The target was acyl-CoA thioester hydrolase from Algoriphagus.

Target sequence: MKYIEDVILVNIRFSEVDSLGIVWHGNYLKFFEDGRESLGLKYGMSYHDLYDNKLILPIVETNLKFKSVLKFGHVARLVTQLQFSKAAKVIYKYTVYNETTGKLAAVGETTQVFVNEEMELQLITPPVFEDWKAKQIWLEK

Starting antibody Fv, numbered sequentially along each chain: VH: EVQLVQSGAEVKKPGSSVKVSCKASGYTFTEYAIHWVRQAPGQGLEWIGEIVVANDFTKYNQKFKDRATLTVDKSTSTAYMELSSLRSEDTAVYYCAREVFENGIEVIDVWGQGTLVTVSS VL: DIQMTQSPSSVSASVGDRVTITCKASQSVLQWLAWYQQKPGKSPKLLIYKNGPAKSGVPSRFSDSGSGTDFTLTISSLQPEDFATYFCQQMWDPPYTFGGGTKVEIK

Folding the sequences together gives this model.
């Protein structure tokens, strides 16, 4: 139950809503991507760092539960938490708050695995990523 | 069984305040919002405001913004509505009600039994 | 504020009659509309929302329809226990306003 986290604000734009003015469910995955990159920039494992260290991390599972709507013009607060894991997996948890209404909008989780350049599953965490994890000050919940 | 149980009827003088309680049971209090609605005798329903229990976020009908205060006590699963500077036109039955998110929309699904507040000199 | 105009304000009907109640919103509320039944001296009870299905324990003779600004509650065959006041409420944008109510009375 250890994690590190980052928080971003998302202003809901016209291009992110359906014809009813409600955020189309697929755009939550884009918000999650923004959250992961923001967390990575904060802790020194951005997409550039992954590329530079030849780390290939496909998503293999995504879970998303909706709790209220986000509308055009709303502001969302995205909390992205990287979960500590001893396994060769990278697990993020996401909490989306509607800052305009005060309500919880969604909760989500993604699981990534490590592959080599041949897209073959790696059963152990690459040493560069293990070294990076060891440098972080993990929060407890 | 989801229930909202409100405090008893009150008689108040003009200019005073009233605080109505609403005790929730049968569900996880912090997962839902609580709305407050009133109904004057022989009249329709008037929305006062809502409180998001998890973070105390409030939204008020502008008509009540300066006089109504919504709070919660998470330790007792109780919501409160306080109305100040009471006048005779505030005589009404006051309801608390739970909001849920079902079938893709927000809806009020459970109401308290109501609390009659009578304002008279 | 979104105004909810409910009509008729009252209807006199006999057991077995079809009763239709309408709500009109001053601007679109999409499908964020709910219908409530209130008997004298009681709190409102949620009947149906978002074009059904009705809540558990609500008879199948109740149906709703509509989207945007125009909404209808229909009681297909009125029963003695259906004599009550009915309210619509929009839940799209605060303040979450109610219609003025429709009193359904025995003829």
């Amino acid at each position: 139950m250890k994690y590190i986290e980052d928080v971003i604000l998302v202003n809901i734009r016209f291009s992110e809503v359906d014809s009813l003015g409600i955020v189309w469910h697929g755009n939550y995955l884009k918000f999650f991507e923004d959250g992961r990159e923001s967390l990575g920039l904060k802790y020194g494992m951005s997409y550039h760092d992954l590329y530079d260290n030849k780390l290939i991390l496909p998503i293999v599972e995504t879970n998303l539960k909706f709790k209220s709507v986000l509308k055009f013009g709303h502001v969302a607060r995205l909390v992205t938490q990287l979960q500590f894991s001893k396994a060769a997996k990278v697990i993020y948890k996401y909490t989306v708050y509607n800052e305009t209404t005060g309500k919880l909008a969604a909760v989500g989780e993604t699981t990534q695995v490590f592959v080599n350049e041949e897209m073959e599953l790696q059963l152990i965490t690459p040493p560069v990523f293990e070294d990076w994890k060891a440098k972080q000050i993990w929060l407890e919940k | 069984e989801v229930q909202l149980v409100q405090s008893g009827a009150e008689v108040k003088k003009p200019g005073s305040s009233v605080k109505v309680s609403c005790k929730a049971s049968g569900y996880t209090f912090t997962e839902y919002a609580i709305h407050w609605v009133r109904q004057a005798p022989g009249q329709g329903l008037e929305w006062i405001g809502e409180i998001v229990v998890a973070n105390d976020f409030t939204k008020y009908n502008q008509k009540f913004k300066d006089r109504a205060t919504l709070t919660v006590d998470k330790s007792t699963s109780t919501a409160y509505m306080e109305l100040s500077s009471l006048r005779s036109e505030d005589t009404a039955v006051y309801y608390c009600a739970r909001e849920v998110f079902e079938n893709g929309i927000e809806v009020i699904d459970v109401w308290g039994q109501g609390t009659l507040v009578t304002v008279s000199s | 504020d979104i105004q909810m105009t409910q009509s008729p304000s009252s209807v006199s009907a006999s057991v077995g009659d079809r009763v239709t109640i309408t709500c009109k919103a001053s601007q679109s509320v999409l499908q964020w509309l709910a219908w409530y039944q209130q008997k004298p001296g009681k709190s409102p009870k949620l009947l149906i929302y978002k074009n059904g299905p009705a809540k558990s324990g609500v008879p199948s003779r109740f149906s709703d329809s509509g989207s945007g600004t125009d909404f209808t509650l229909t009681i297909s065959s009125l029963q003695p226990e259906d004599f009550a006041t009915y309210f619509c409420q929009q839940m799209w944008d605060p303040p979450y306003t109610f219609g003025g109510g429709t009193k359904v009375e025995i003829k």

All structures and binding effects described here were predicted by computer, and none was measured in a laboratory.

The first mutant combined VH V52L, VH F57I and VL W92L, and was computed to be strongly unfavorable against the starting design, which remained the incumbent. Originally, VH V52 and F57 together covered the target's T101, G102 and K103, while VL W92 lay against target I22 and K71 and hydrogen-bonded to K71 through its backbone. The mutant could not be placed reliably on the target, and no single mutation could be blamed.

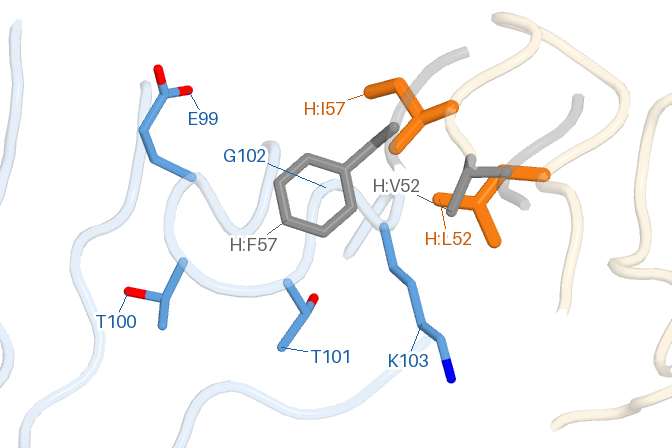
VH V52L and F57I beside target E99 to K103, with old side chains in gray, new ones in orange and target residues in blue. Dashes in these pictures mark polar contacts in a single prediction; only those that persist from model to model count as bonds in the text.

On its own, VH F57L was computed to be highly unfavorable. The phenylalanine had rested on target T101 and G102, and with leucine no dependable binding geometry emerged. Because glycine leaves its backbone exposed, a flat ring may have covered this patch better than a branched side chain could.

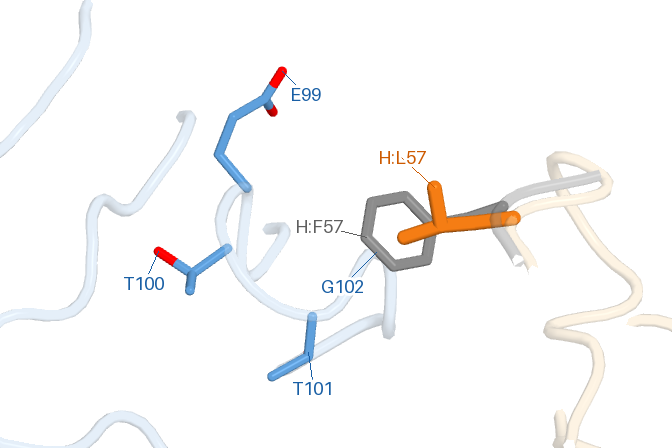
VH F57L next to target E99, T100, T101 and G102.

VH V52F was computed to be unfavorable by a wide margin. Valine had fitted against target G102 and K103, whereas the mutant's position on the target was uncertain. A plausible inference was that a ring was too bulky beside K103, which also formed salt bridges with VH E50 and E99.

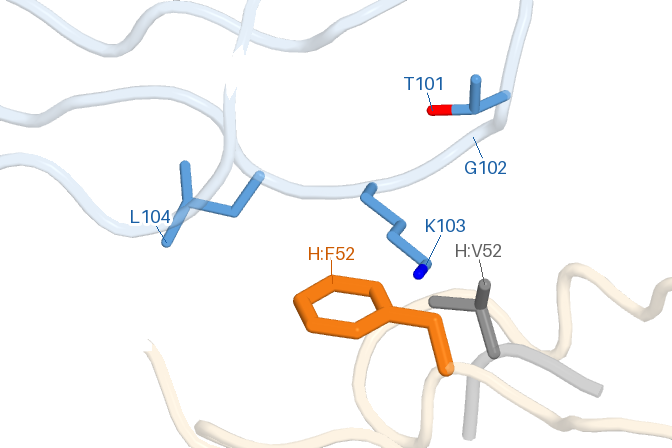
VH V52F with target T101, G102, K103 and L104.

Together, VH V52Y, VH F57K and VL W92Q were computed to be unfavorable. More polar side chains replaced those that had packed against target T101 to K103, I22 and K71, and the resulting complex was too uncertain to interpret. The contacts did not explain why this mutant suffered less than the one carrying only VH V52F.

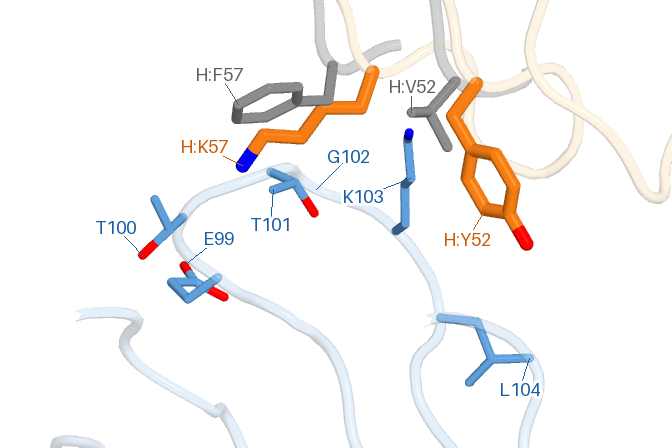
VH V52Y and F57K alongside target E99 to L104.

The mutation VH F101R was computed to be very unfavorable. Phenylalanine had stretched across target F66, K67, S68 and V69, and no trustworthy arrangement was found with arginine. This stretch probably suited an aromatic face better than a flexible chain that brought positive charge near target K67.

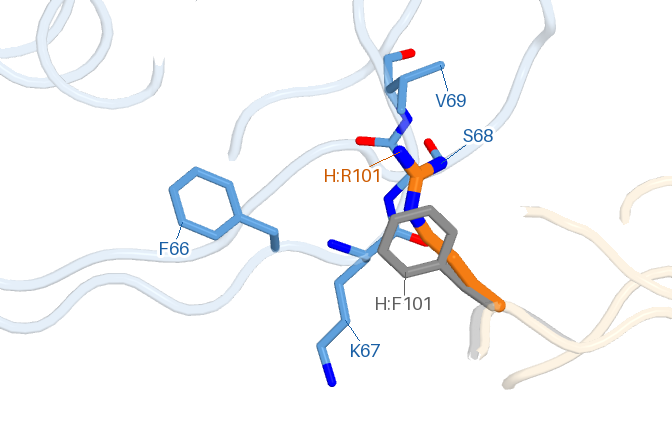
VH F101R, laid onto the earlier design's pose, with target F66, K67, S68 and V69.

A mutant carrying VH F101Y, VL L30G and VL W92Y was computed to be roughly neutral and was not kept. VH Y101 still covered target K67 to V69 but no longer F66, and VL G30 only grazed target L20, where leucine had packed. VL Y92 lost target I22 while keeping its packing and backbone hydrogen bond with K71. The thinner contacts seemed tolerable, although opposing effects could have cancelled.

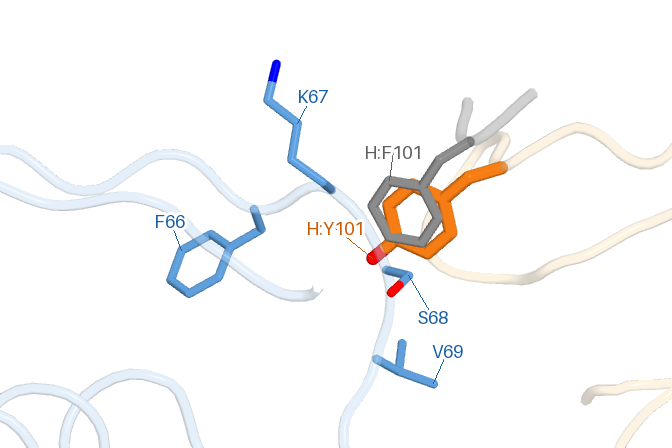
VH F101Y against target F66, K67, S68 and V69.

Combining VH E50I, V52L and F57S was computed to be strongly unfavorable. Isoleucine could not reproduce the salt bridge from VH E50 to target K103, leucine added bulk beside that lysine, and serine lacked the ring that had covered target T101 and G102. Any of these could have contributed, and the mutant had no reliable placement from which to read new contacts.

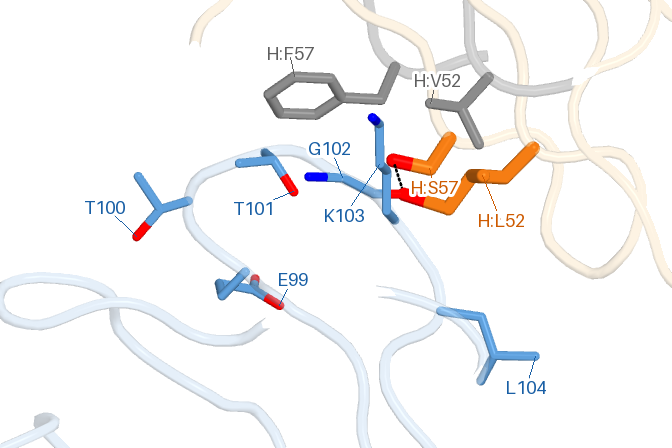
VH V52L and F57S near target E99 to L104.

VH F101I was computed to be unfavorable to a large degree. The phenylalanine's packing along target F66 to V69 gave way to an uncertain complex. Since isoleucine, like arginine, had failed to stand in for the ring, hydrophobicity alone appeared insufficient, and a broad, flat shape probably mattered.

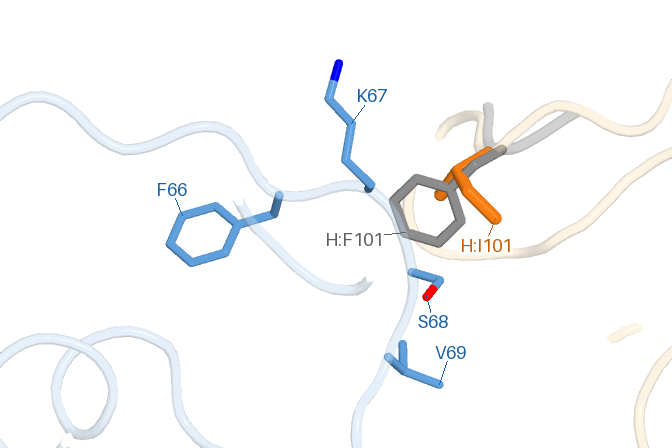
VH F101I beside target F66, K67, S68 and V69.

With VH F57Q, the result was computed to be unfavorable, and the starting design stayed the incumbent. No convincing arrangement replaced the ring's contact with target T101 and G102. Glutamine cost less than leucine had, perhaps because its planar amide partly imitated a flat ring, but there were no dependable contacts to confirm this.

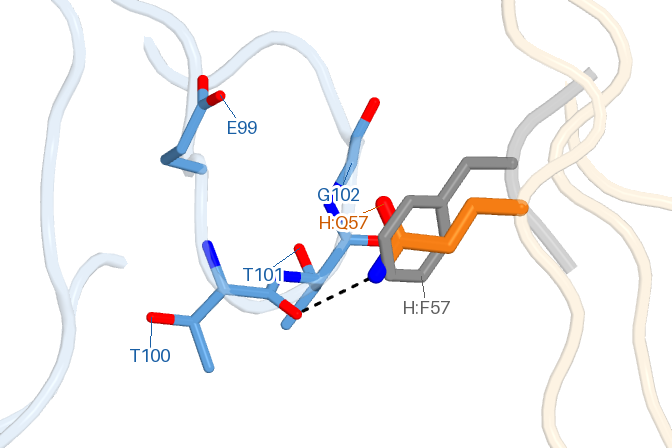
VH F57Q with target E99, T100, T101 and G102.

VL L30Y was computed to be favorable, and this mutant became the incumbent. Leucine had reached only target L20, whereas tyrosine lay across both L20 and G21, and VL W92 also gained contact with G21. As with VH F57, an aromatic ring appeared well suited to the exposed backbone around a target glycine.

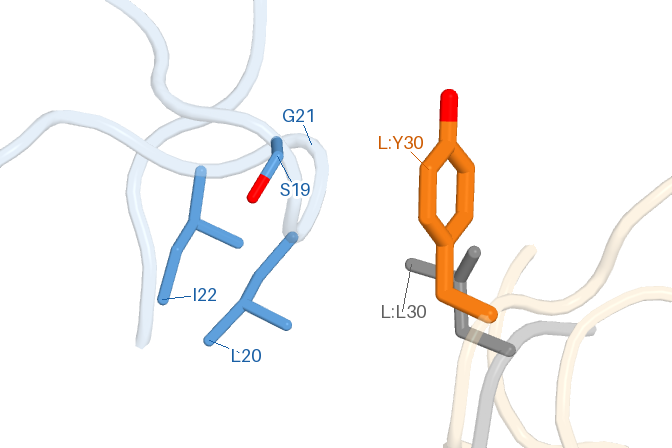
VL L30Y next to target S19, L20, G21 and I22.

Made on the new incumbent, VH N55Y was computed to be highly unfavorable. Asparagine had hydrogen-bonded to the backbone of target G102, and the tyrosine mutant could not be positioned with confidence. The much longer side chain probably could not reproduce that close polar contact, so being near a glycine was not enough to make a ring useful.

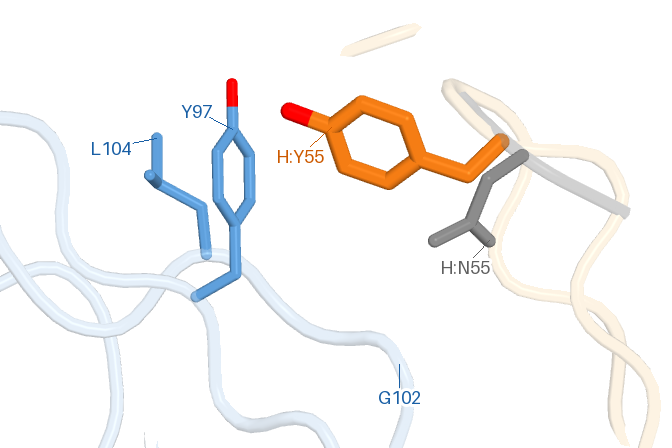
VH N55Y with target Y97, G102 and L104.

The effect of VL G52Y was computed to be about neutral, so the incumbent stood. Neither glycine nor tyrosine made lasting contact with the target, which suggested that the ring had nothing to cover. Elsewhere, the incumbent's hydrogen bond from VH E106 to the backbone of target V69 disappeared without an evident net cost.

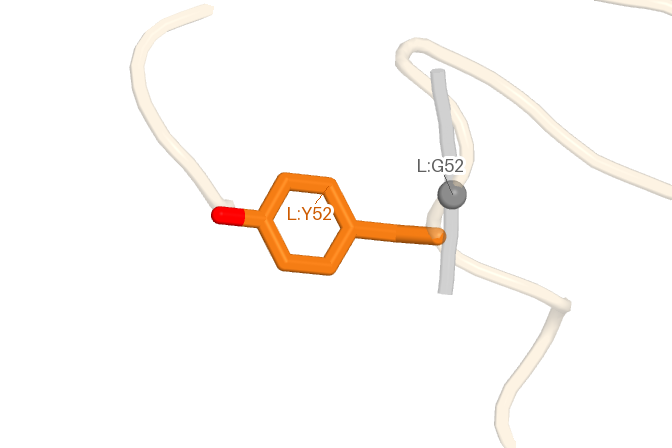
VL G52Y, with no target residue close enough to be drawn.

Tested alone, VH F101Y was computed to be essentially neutral and was not adopted. Tyrosine covered target F66, K67, S68 and V69 just as phenylalanine had. Set beside the arginine and isoleucine mutants, this suggested that the ring did the work and the hydroxyl was merely tolerated.

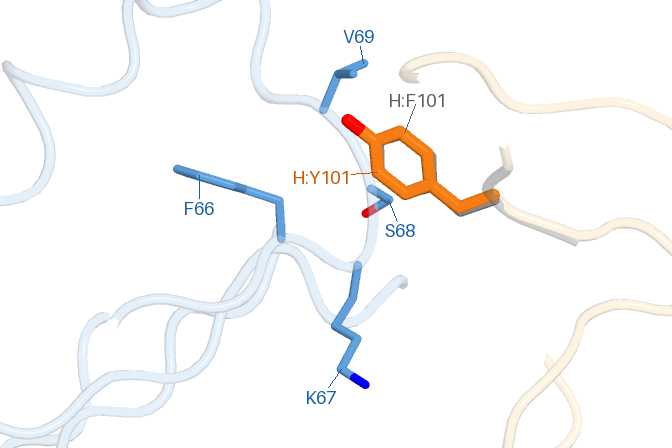
VH F101Y alongside target F66 to V69.

The combination of VH N55E, VH E106D and VL Y30L was computed to be strongly unfavorable. VH E55 traded the hydrogen bond to the backbone of target G102 for a salt bridge with target R77, and VH D106 traded the one to target V69 for a salt bridge with K103. Both VL L30 and W92 lost target G21. Undoing the favorable tyrosine probably accounted for part of the decline. The new salt bridges did not rescue the mutant, a reminder that charge pairs must repay the cost of shedding water.

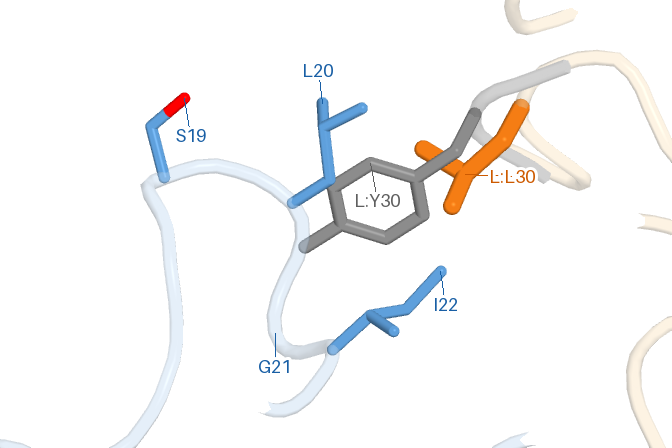
VL Y30L beside target S19, L20, G21 and I22.

VH F101Y, VH G104R and VL Y96F were jointly computed to be favorable, and all three passed into the incumbent. Where VH G104 had only brushed target V69, arginine formed a salt bridge with target D18 and packed against L20 and I22. VH Y101 kept the existing ring contacts, and VL F96 gave up a marginal contact with target K103.

Nearby, VH E106 gained a salt bridge with target K103, VL Q31 met target L20, and VL W32 hydrogen-bonded to the L20 backbone, while VL W92 lost target I22. Arginine's charged tip and long aliphatic stem seemed a good match for an acid beside hydrophobic residues. It was never tested alone, however, so the gain could be assigned only to the combination.

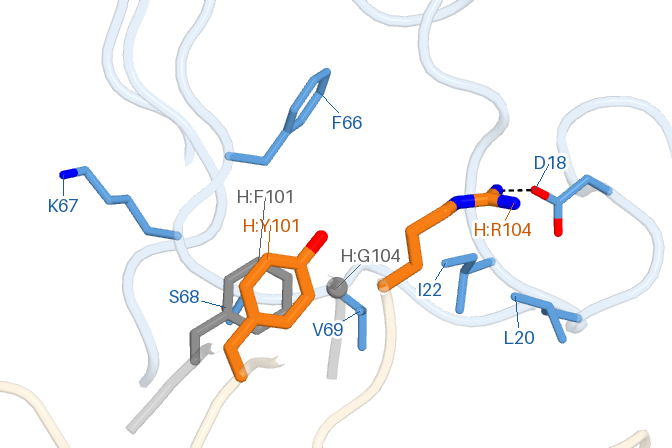
VH F101Y and G104R with target D18, L20, I22 and F66 to V69.

A mutant with VH E106D, VL W32F and VL N51G was computed to be unfavorable and was dropped. The shorter VH D106 only skimmed target S68, V69 and K103, losing glutamate's hydrogen bond and salt bridge. VL F32 retained target I22 and K71 but lost V69 and the hydrogen bond to the L20 backbone, consistent with its lack of tryptophan's ring NH. VL position 51 had no persistent contact either way. Reduced reach and lost polar bonds were likely causes, though their shares were unresolved.

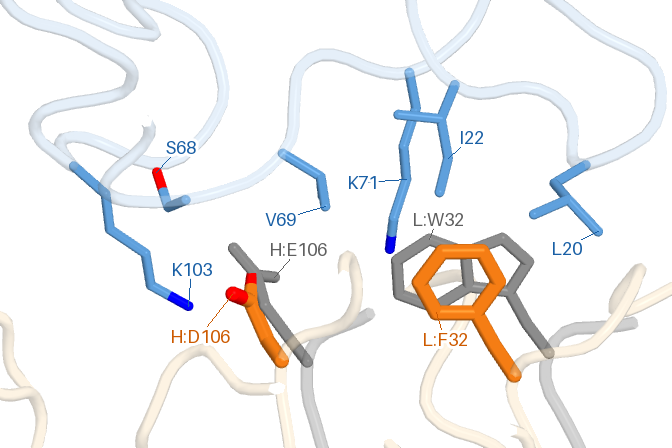
VL W32F and VH E106D among target L20, I22, S68, V69, K71 and K103.

Introducing VH V52N, VH Y101F and VL K50R was computed to be unfavorable, leaving the incumbent in place. VH N52 exchanged valine's packing against target K103 for a hydrogen bond to the G102 backbone, and VL R50 lost lysine's contact with target L20. VH F101 kept the same neighbors, while VH R104 gained target F66. Because the two rings at VH 101 had earlier been interchangeable, lost packing at the other mutated positions was the likelier explanation.

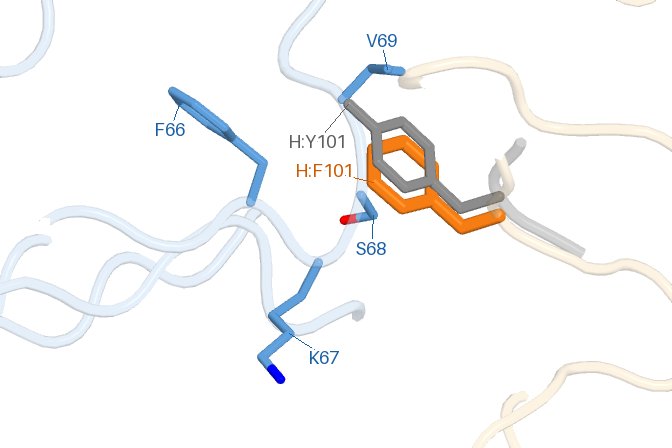
VH Y101F against target F66, K67, S68 and V69.

The best design overall carried VL L30Y, VL Y96F, VH F101Y and VH G104R. It was computed to be far more favorable than the starting design, with moderate confidence in its predicted interface.

Final sequence: VH: EVQLVQSGAEVKKPGSSVKVSCKASGYTFTEYAIHWVRQAPGQGLEWIGEIVVANDFTKYNQKFKDRATLTVDKSTSTAYMELSSLRSEDTAVYYCAREVYENRIEVIDVWGQGTLVTVSS VL: DIQMTQSPSSVSASVGDRVTITCKASQSVYQWLAWYQQKPGKSPKLLIYKNGPAKSGVPSRFSDSGSGTDFTLTISSLQPEDFATYFCQQMWDPPFTFGGGTKVEIK

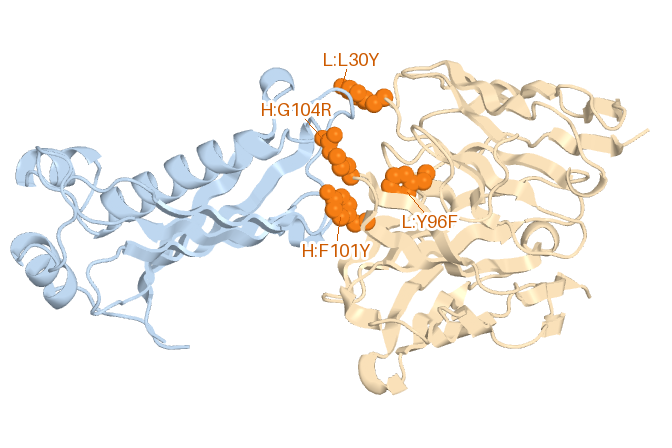
The whole final complex, with the target in pale blue, the binder in pale orange and the side chains that differ from the start as orange spheres.

Overall, the predictions favored a binder that covered the target's loops with aromatic rings and paired its charges with long side chains. Along target F66 to V69, that meant phenylalanine or tyrosine at VH 101. Around target D18 to I22, it meant tyrosine at VL 30 and, on the evidence of combined mutations, arginine at VH 104 and tryptophan at VL 32, with VL K50 against target L20 and an aromatic residue at VL 92 against target K71. At target T101 to K103, the favored set was VH F57 for its ring, VH V52 for compact packing and VH N55 for its hydrogen bond to the backbone, with glutamates at VH 50, 99 and 106 around the lysine.

The predictions argued against removing the rings at VH 57 or 101 and against placing bulky rings at VH 52 or 55. Less directly, they disfavored shortening VH E106 or trading hydrogen bonds to the target's backbone for new salt bridges.